A tyrosine sits amid the binding site on NusB, a transcription antitermination protein from Alphaproteobacteria, with a leucine, a phenylalanine and two glutamines nearby.

The target sequence is: MEDMPEKQAPKSTEKKKGGARSVSRLGAVQALYQLELTGGNPEAVINEFLDHYLGQDVEGVVYGRPDKSFFKDLMLGVSTNRIALDAEISRVLSNDWPLDRLAAVIRAILRAGAYELRHRPDVPTKAIINEYVDVAHAFYSDAEPGFVNGVLDRLGRELRG

The starting minibinder, 78 residues long, is: GLSKEEREEKVKELKEEFKELFEKLKKKIKDPKELRRHIILGKLKETILTIVANQGKNFDLVVREAEEEIEFLRSVLR

Modelled complex:
């Protein structure tokens, strides 16, 4: 009887279970999207997000507290490895849907997920996939989260065996 | 393409739509995590719109993606 009502309190669950890394993933996807569309350098975009969004009050709601080093790792890691990550993603995409034909937000999600799959062996494959599908749900309600799931699942098998 | 003044006017229109949607979301969405996610993502899109309106680069793409997010938020509110 553990707390059926509120524990459910999805609230208590949310407070403690890697929430800081989930905030960092969402922030990194947004920052990578901004970086691709506006230009500039990753360091400047990292600082902007840490100073003005992550962990901050935005429109009366509080952006969750990030894991700052994880956020920086995602931003710099994707930016440094972009060409190799894009090649790996492209290998699992169909010829009908090349990477540059996807929405830029989807590209950012796939790049961050591919980065973790390749460069963060400390993070379990299922956790990576579930987290980036959750990010996709913040932007899309239709087929896109399922598409992200399928691509990252194939990448996980390719990269992690 | 659009002049800088026309891009800025379009951004004002889109920001007004986001503003109306944020107020409706605050009334309808009871889960604080879900509400926070929608508000913050919308505000980030507004920031990107402002930057690309000034630069002129990628403006049409960012507008299209902002309009898609507005439609998604409308679907959440239905």
């Amino acid at each position: 009887m553990e707390d059926m009502p509120e524990k459910q309190a999805p609230k208590s669950t949310e407070k403690k279970k890697g929430g800081a890394r989930s905030v960092s993933r969402l922030g990194a996807v947004q920052a990578l999207y901004q970086l691709e569309l506006t230009g500039g350098n990753p360091e400047a975009v990292i600082n902007e997000f840490l100073d003005h969004y992550l962990g901050q009050d935005v429109e009366g709601v509080v952006y969750g507290r990030p894991d700052k080093s994880f956020f920086k790792d995602l931003m710099l890691g994707v930016s440094t490895n972009r060409i190799a990550l894009d090649a790996e993603i492209s290998r699992v995409l169909s010829n009908d849907w090349p990477l540059d034909r996807l929405a830029a937000v989807i590209r950012a999600i796939l790049r961050a997920g591919a980065y973790e799959l390749r460069h963060r062996p400390d993070v379990p494959t299922k956790a990576i996939i579930n987290e980036y599908v959750d990010v996709a749900h913040a932007f899309y309600s239709d087929a896109e989260p399922g598409f992200v799931n399928g691509v990252l699942d194939r990448l996980g098998r390719e990269l992690r065996g | 393409g659009l002049s800088k003044e026309e891009r800025e006017e379009k951004v004002k229109e889109l920001k007004e739509e986001f503003k109306e949607l944020f107020e409706k979301l605050k009334k309808k969405i009871k889960d604080p995590k879900e509400l926070r996610r929608h508000i913050i993502l919308g505000k980030l899109k507004e920031t990107i719109l402002t930057i690309v309106a000034n630069q002129g680069k990628n403006f049409d793409l960012v507008v299209r993606e902002a309009e898609e997010e507005i439609e998604f938020l409308r679907s959440v509110l239905r």

That tyrosine is target Y33, which hydrogen-bonds to binder K45 and E65. The binder's second helix supplies most of the interface, lying against NusB's helices and its V58–Y63 loop. All structures here are computed, and every outcome reflects a model's assessment of the interface rather than a measurement.

## Design 1: V52, E65, F72

Binder V52→G, E65→F and F72→M come together. E65, on the third helix, bonds to target Y33, while V52 grazes target L37 and T38, and F72 grazes target S141. Incorporating them is predicted to reduce affinity. No reliable pose emerges, so the loss of E65's hydrogen bond is only one possible cause.

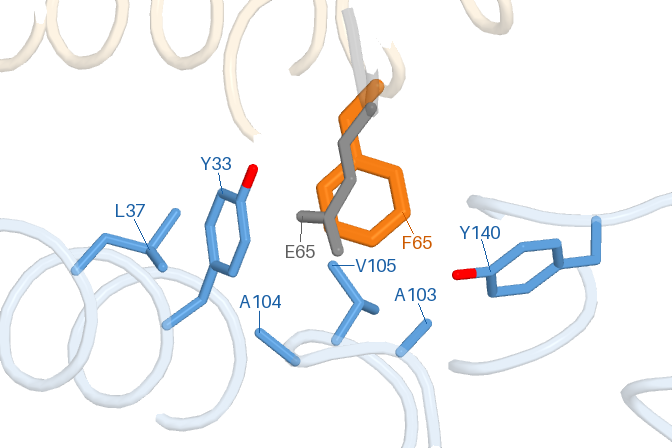
E65→F is shown with the old side chain gray, the new one orange, and target residues including Y33, L37 and V105 blue. In every panel, a dashed line is a polar contact in that particular model; only those that persist from model to model count as bonds in the text.

## Design 2: K45, V62

K45→D reverses the charge on a partner of target Y33, and V62→L enlarges a third-helix residue that brushes target L37. Once both are made, the binder is expected to grip more loosely than the starting design. Its placement is uncertain, and either substitution could be responsible.

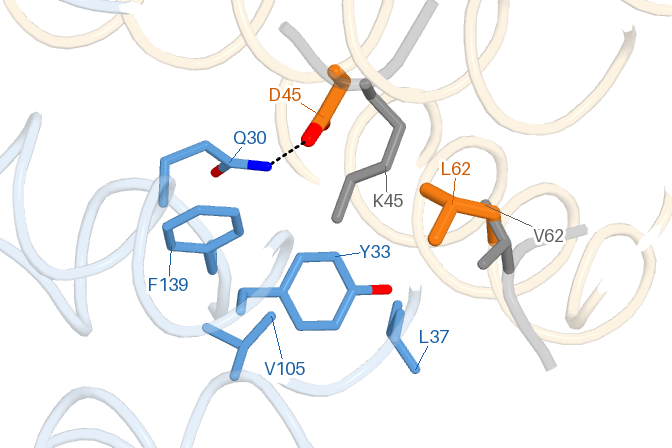
K45→D and V62→L appear with target Y33, L37 and F139.

## Design 3: V62

V62→D alone puts a carboxylate at that light contact with target L37. Benchmarked against the start, the variant ranks far lower for predicted binding. There is no dependable pose, but a charge beside leucine plausibly sheds water without gaining a partner.

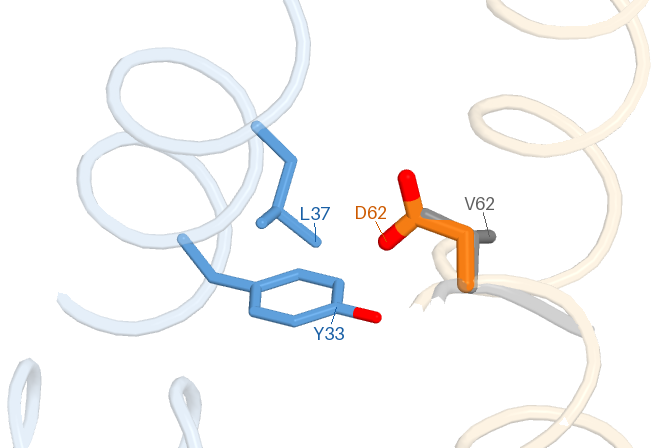
V62→D is overlaid on the earlier pose beside target Y33 and L37.

## Design 4: K33, R36, K57

This design combines K33→E, R36→V and K57→V. Of the old residues, only R36 steadily touches NusB, at V61. The set probably makes no difference to binding. V36 lies against target V61, V62 and Y63, and V57 skims target L37, yet these added contacts bring no evident benefit and are not kept.

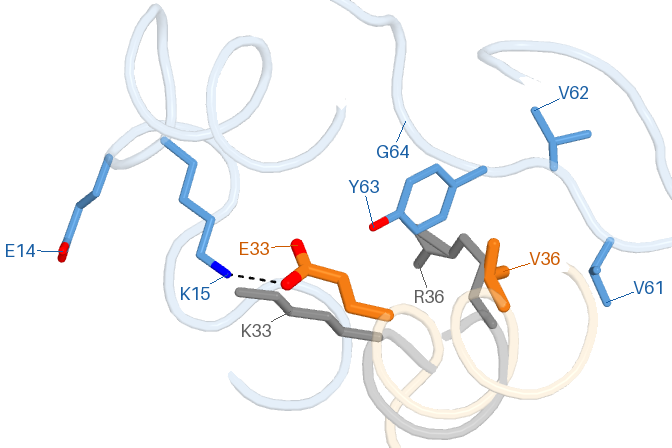
R36→V and K33→E appear with target V61, V62 and Y63.

## Design 5: I40, V52

I40→S shrinks a side chain resting on target Y63, while V52→I adds bulk near target L37 and T38. Relative to the start, the pair seems to disfavor complex formation in the model. The pose is unresolved, though serine would presumably cover the aromatic ring poorly.

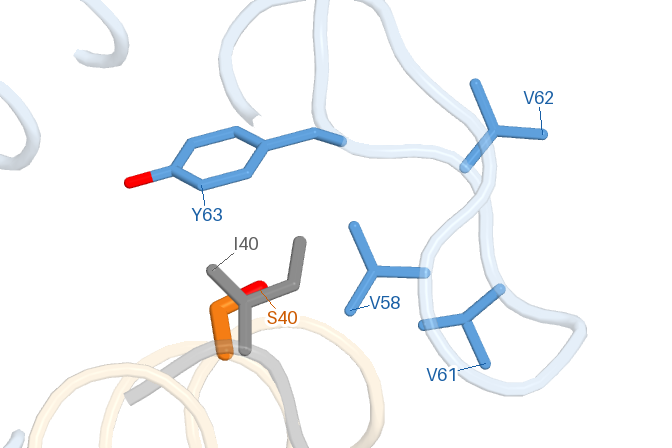
I40→S is overlaid on the earlier pose near target V58, V61 and Y63.

## Design 6: K26, L44, F72

Consider K26→Y, L44→A and F72→W. K26, on the first helix, hydrogen-bonds to the backbone of target E59, L44 leans on target Q30, and F72 just reaches target S141. Predicted affinity is sharply lowered. Alanine may leave a hollow mid-interface, but no trustworthy pose is available and the three effects cannot be separated.

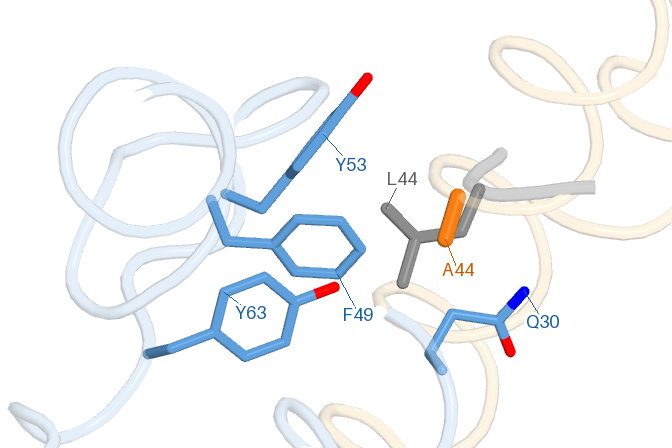
L44→A appears among target Q30, F49, Y53 and Y63.

## Design 7: I39

I39→V trims a residue lying against target E59 and V61. Incorporating it is not expected to alter affinity. Valine keeps both contacts, suggesting the extra carbon is dispensable. Binder K45 also loses its bond to target Y33 at no apparent cost. The start remains the best design so far.

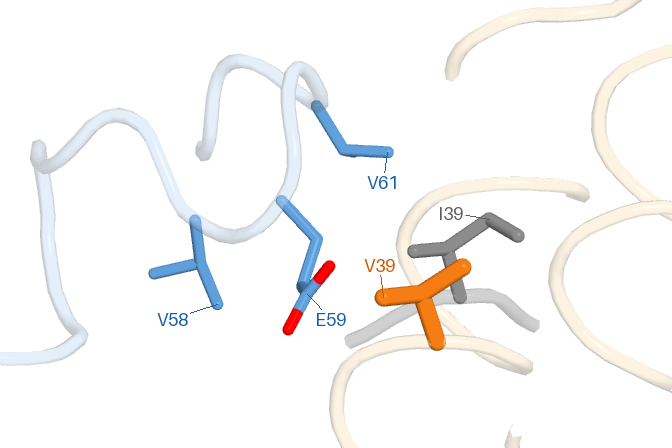
I39→V appears beside target V58, E59 and V61.

## Design 8: L41, N54

L41→F changes a residue touching target F139, and N54→K one with no steady partner. Once both are made, the binder is predicted to grip more tightly than the start. F41 reaches target Q30, Y33 and V105 as well as F139, while K54 remains unengaged. A ring filling this largely nonpolar recess is the likelier explanation, though it is not tested alone. Both substitutions carry forward.

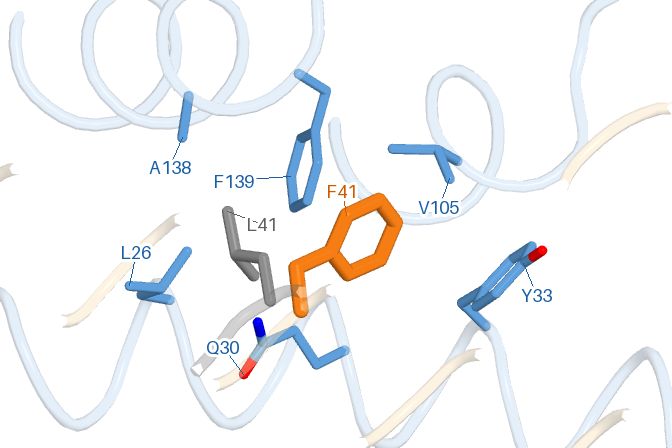
L41→F appears among target Q30, Y33, V105 and F139.

## Design 9: I51

I51→S places a small polar residue where isoleucine meets target T38. Against the best design so far, the variant ranks lower for computed binding. Serine still touches T38, but binder V62 leaves target L37. In this setting, serine seems to give up nonpolar packing without compensation.

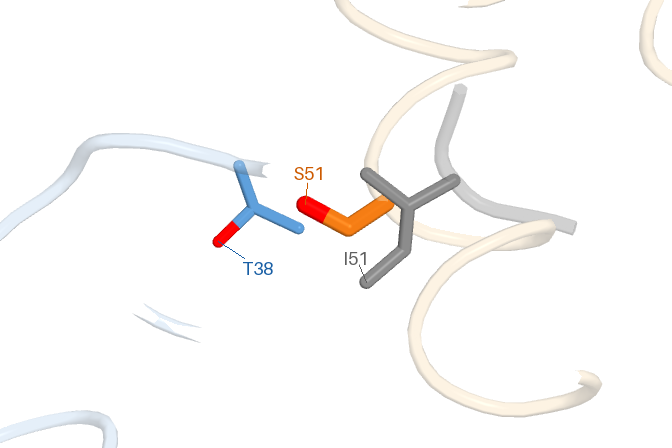
I51→S appears beside target T38.

## Design 10: I40, F41, L44

I40→M, F41→Y and L44→F remodel the second helix's center. I40 touches target V58 and Y63, F41 occupies its recess, and L44 meets target Q30, Q34 and F49. The combination probably impairs modelled binding. F44 adds target Y33, but M40 keeps only Y63 and Y41 only F139. The enlarged aromatic residues may compete for space.

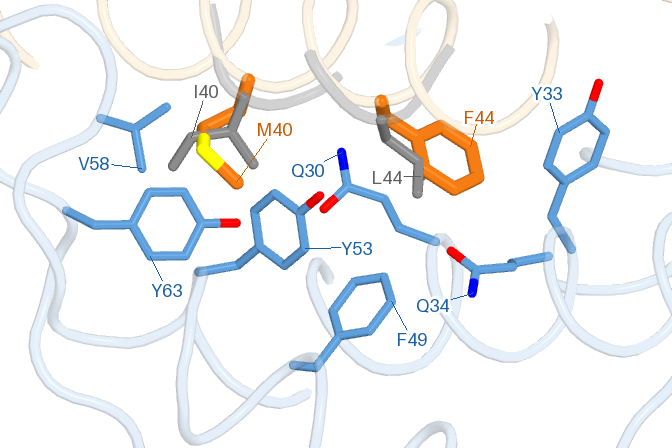
L44→F and I40→M appear with target Q30, Y33, F49 and Y63.

## Design 11: R37, K43

R37→I replaces an arginine against target L26 and A138, and K43→H a lysine salt-bridged to target E59. Relative to the best design so far, they seem to disfavor the predicted complex. I37 retains A138, and H43 offers E59 a hydrogen bond instead. Mostly uncharged, histidine may be a weaker partner for glutamate.

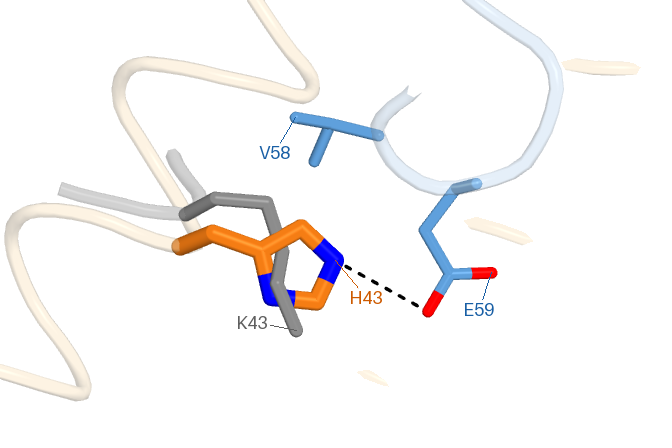
K43→H appears beside target V58 and E59.

## Design 12: H38, K43

Consider H38→N, at a glancing contact with target A138, and K43→M, at the salt bridge to target E59. Computed affinity is lowered. N38 has no steady partner, M43 rests on target V58 and V61, and binder F22 and K26 also let go of E59. Leaving that glutamate unpaired is a likely cost.

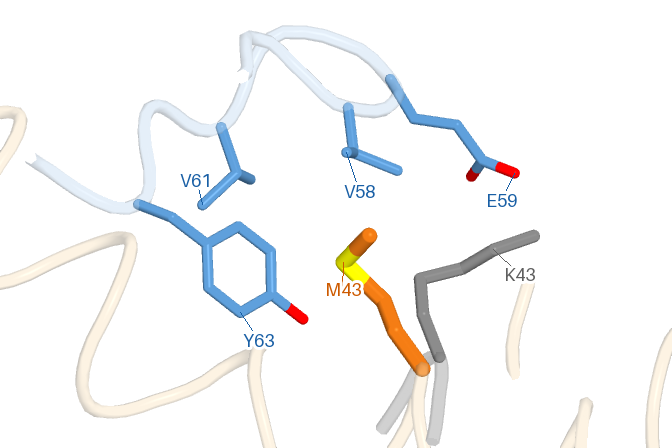
K43→M appears with target V58, E59 and V61.

## Design 13: N58

N58→M replaces a binder loop residue that hydrogen-bonds to the backbone of target L37. Incorporating it is predicted to reduce affinity. Methionine only brushes L37, and binder I48 loses its contact there too. The amide probably anchors this end of the interface.

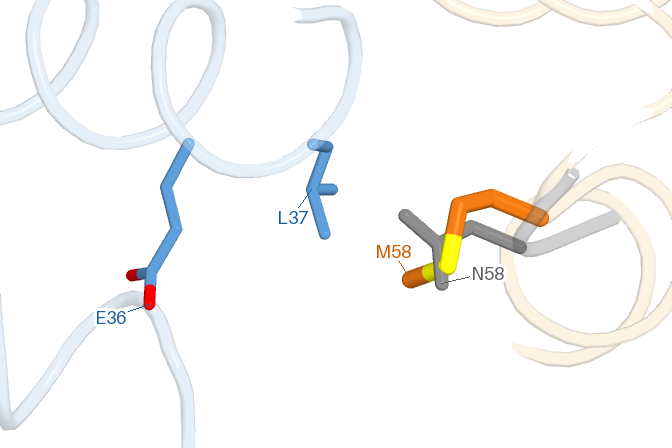
N58→M appears near target E36 and L37.

## Design 14: R37

R37→I returns alone, at the contact with target L26 and A138. Once it is made, the binder is expected to grip about as tightly as the best design so far. Isoleucine preserves both contacts, and the tie points to K43→H as the likely liability in design 11. R37 stays.

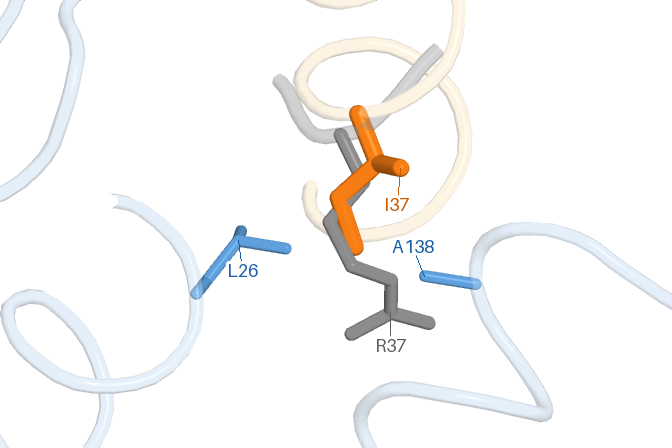
R37→I appears with target L26 and A138.

## Design 15: I40, K45, V52

I40→M, K45→Q and V52→A come together. I40 rests on target V58 and Y63, K45 rests on target Y33, and V52 skims target L37 and T38. Benchmarked against the best design so far, the variant ranks far higher for predicted binding. M40 spans target Q30, F49, Y53 and Y63, Q45 hydrogen-bonds to Y33, and A52 has no steady contact. Flexible methionine may suit the aromatic cluster, and glutamine the tyrosine hydroxyl. Neither earns sole credit, and M40 also featured in design 10, with different neighbors. All three carry forward.

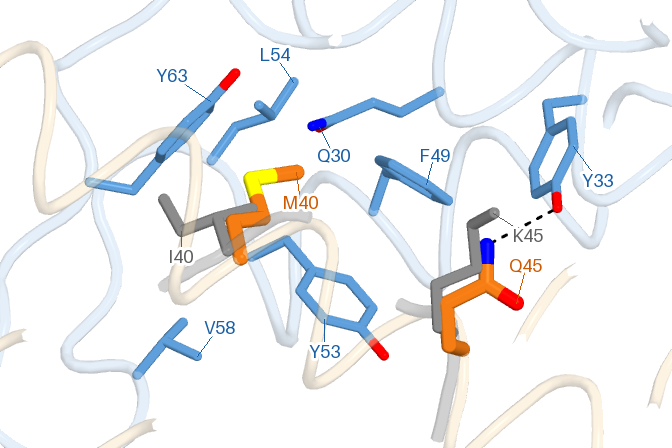
I40→M and K45→Q appear with target Y33, F49, Y53 and Y63.

## Design 16: I51

I51→S is repeated on this background, where isoleucine still meets target T38. It probably improves modelled binding, and is kept. S51 now hydrogen-bonds to target Q34, and the pose shifts, bringing binder R37 against target F139, Y140 and S141 while some contacts with NusB's V58–Y63 loop disappear. The three preceding substitutions apparently let serine find a polar partner it lacks in design 9.

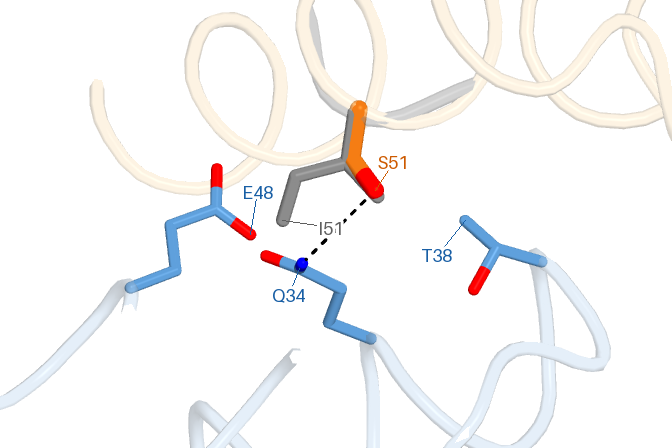
I51→S appears near target Q34, T38 and E48, with the earlier binder overlaid on the variant's pose.

## What NusB wants from a binder

Design 16 is the overall best, with predicted binding far better than the start's. Its sequence is: GLSKEEREEKVKELKEEFKELFEKLKKKIKDPKELRRHIMFGKLQETILTSAAKQGKNFDLVVREAEEEIEFLRSVLR

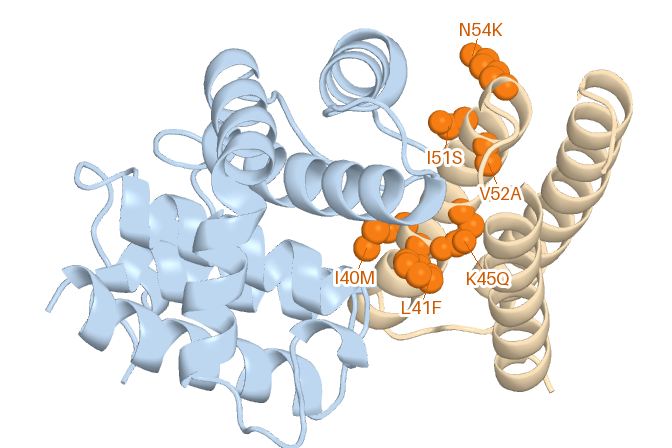
The final complex shows the target in pale blue, the binder in pale orange, and side chains that differ from the start as orange spheres.

The predictions favor a second helix with a nonpolar center. In the confidently modelled final pose, binder M40, F41, L44 and I48 together cover target Y33, L37, Y63 and F139, while binder T47 meets target F49 and Y53. Neutral hydrogen-bonding side chains border this patch: binder Q45 pairs with target Y33, N58 with the backbone of target L37, and S51 with target Q34. Serine is favored there only once M40, Q45 and A52 are present.

Target E59 appears to want lysines nearby, with binder K26 supplying the final salt bridge and K43 lying alongside. Binder positions 36, 37 and 39 tolerate the branched nonpolar residues tried.

The predictions argue against aspartate at binder position 62, methionine at 58 and, less directly, removing the charge at 43. Small residues at 40 or 44, aspartate at 45, and Y41 paired with F44 also merit caution, although that evidence comes only from combined substitutions.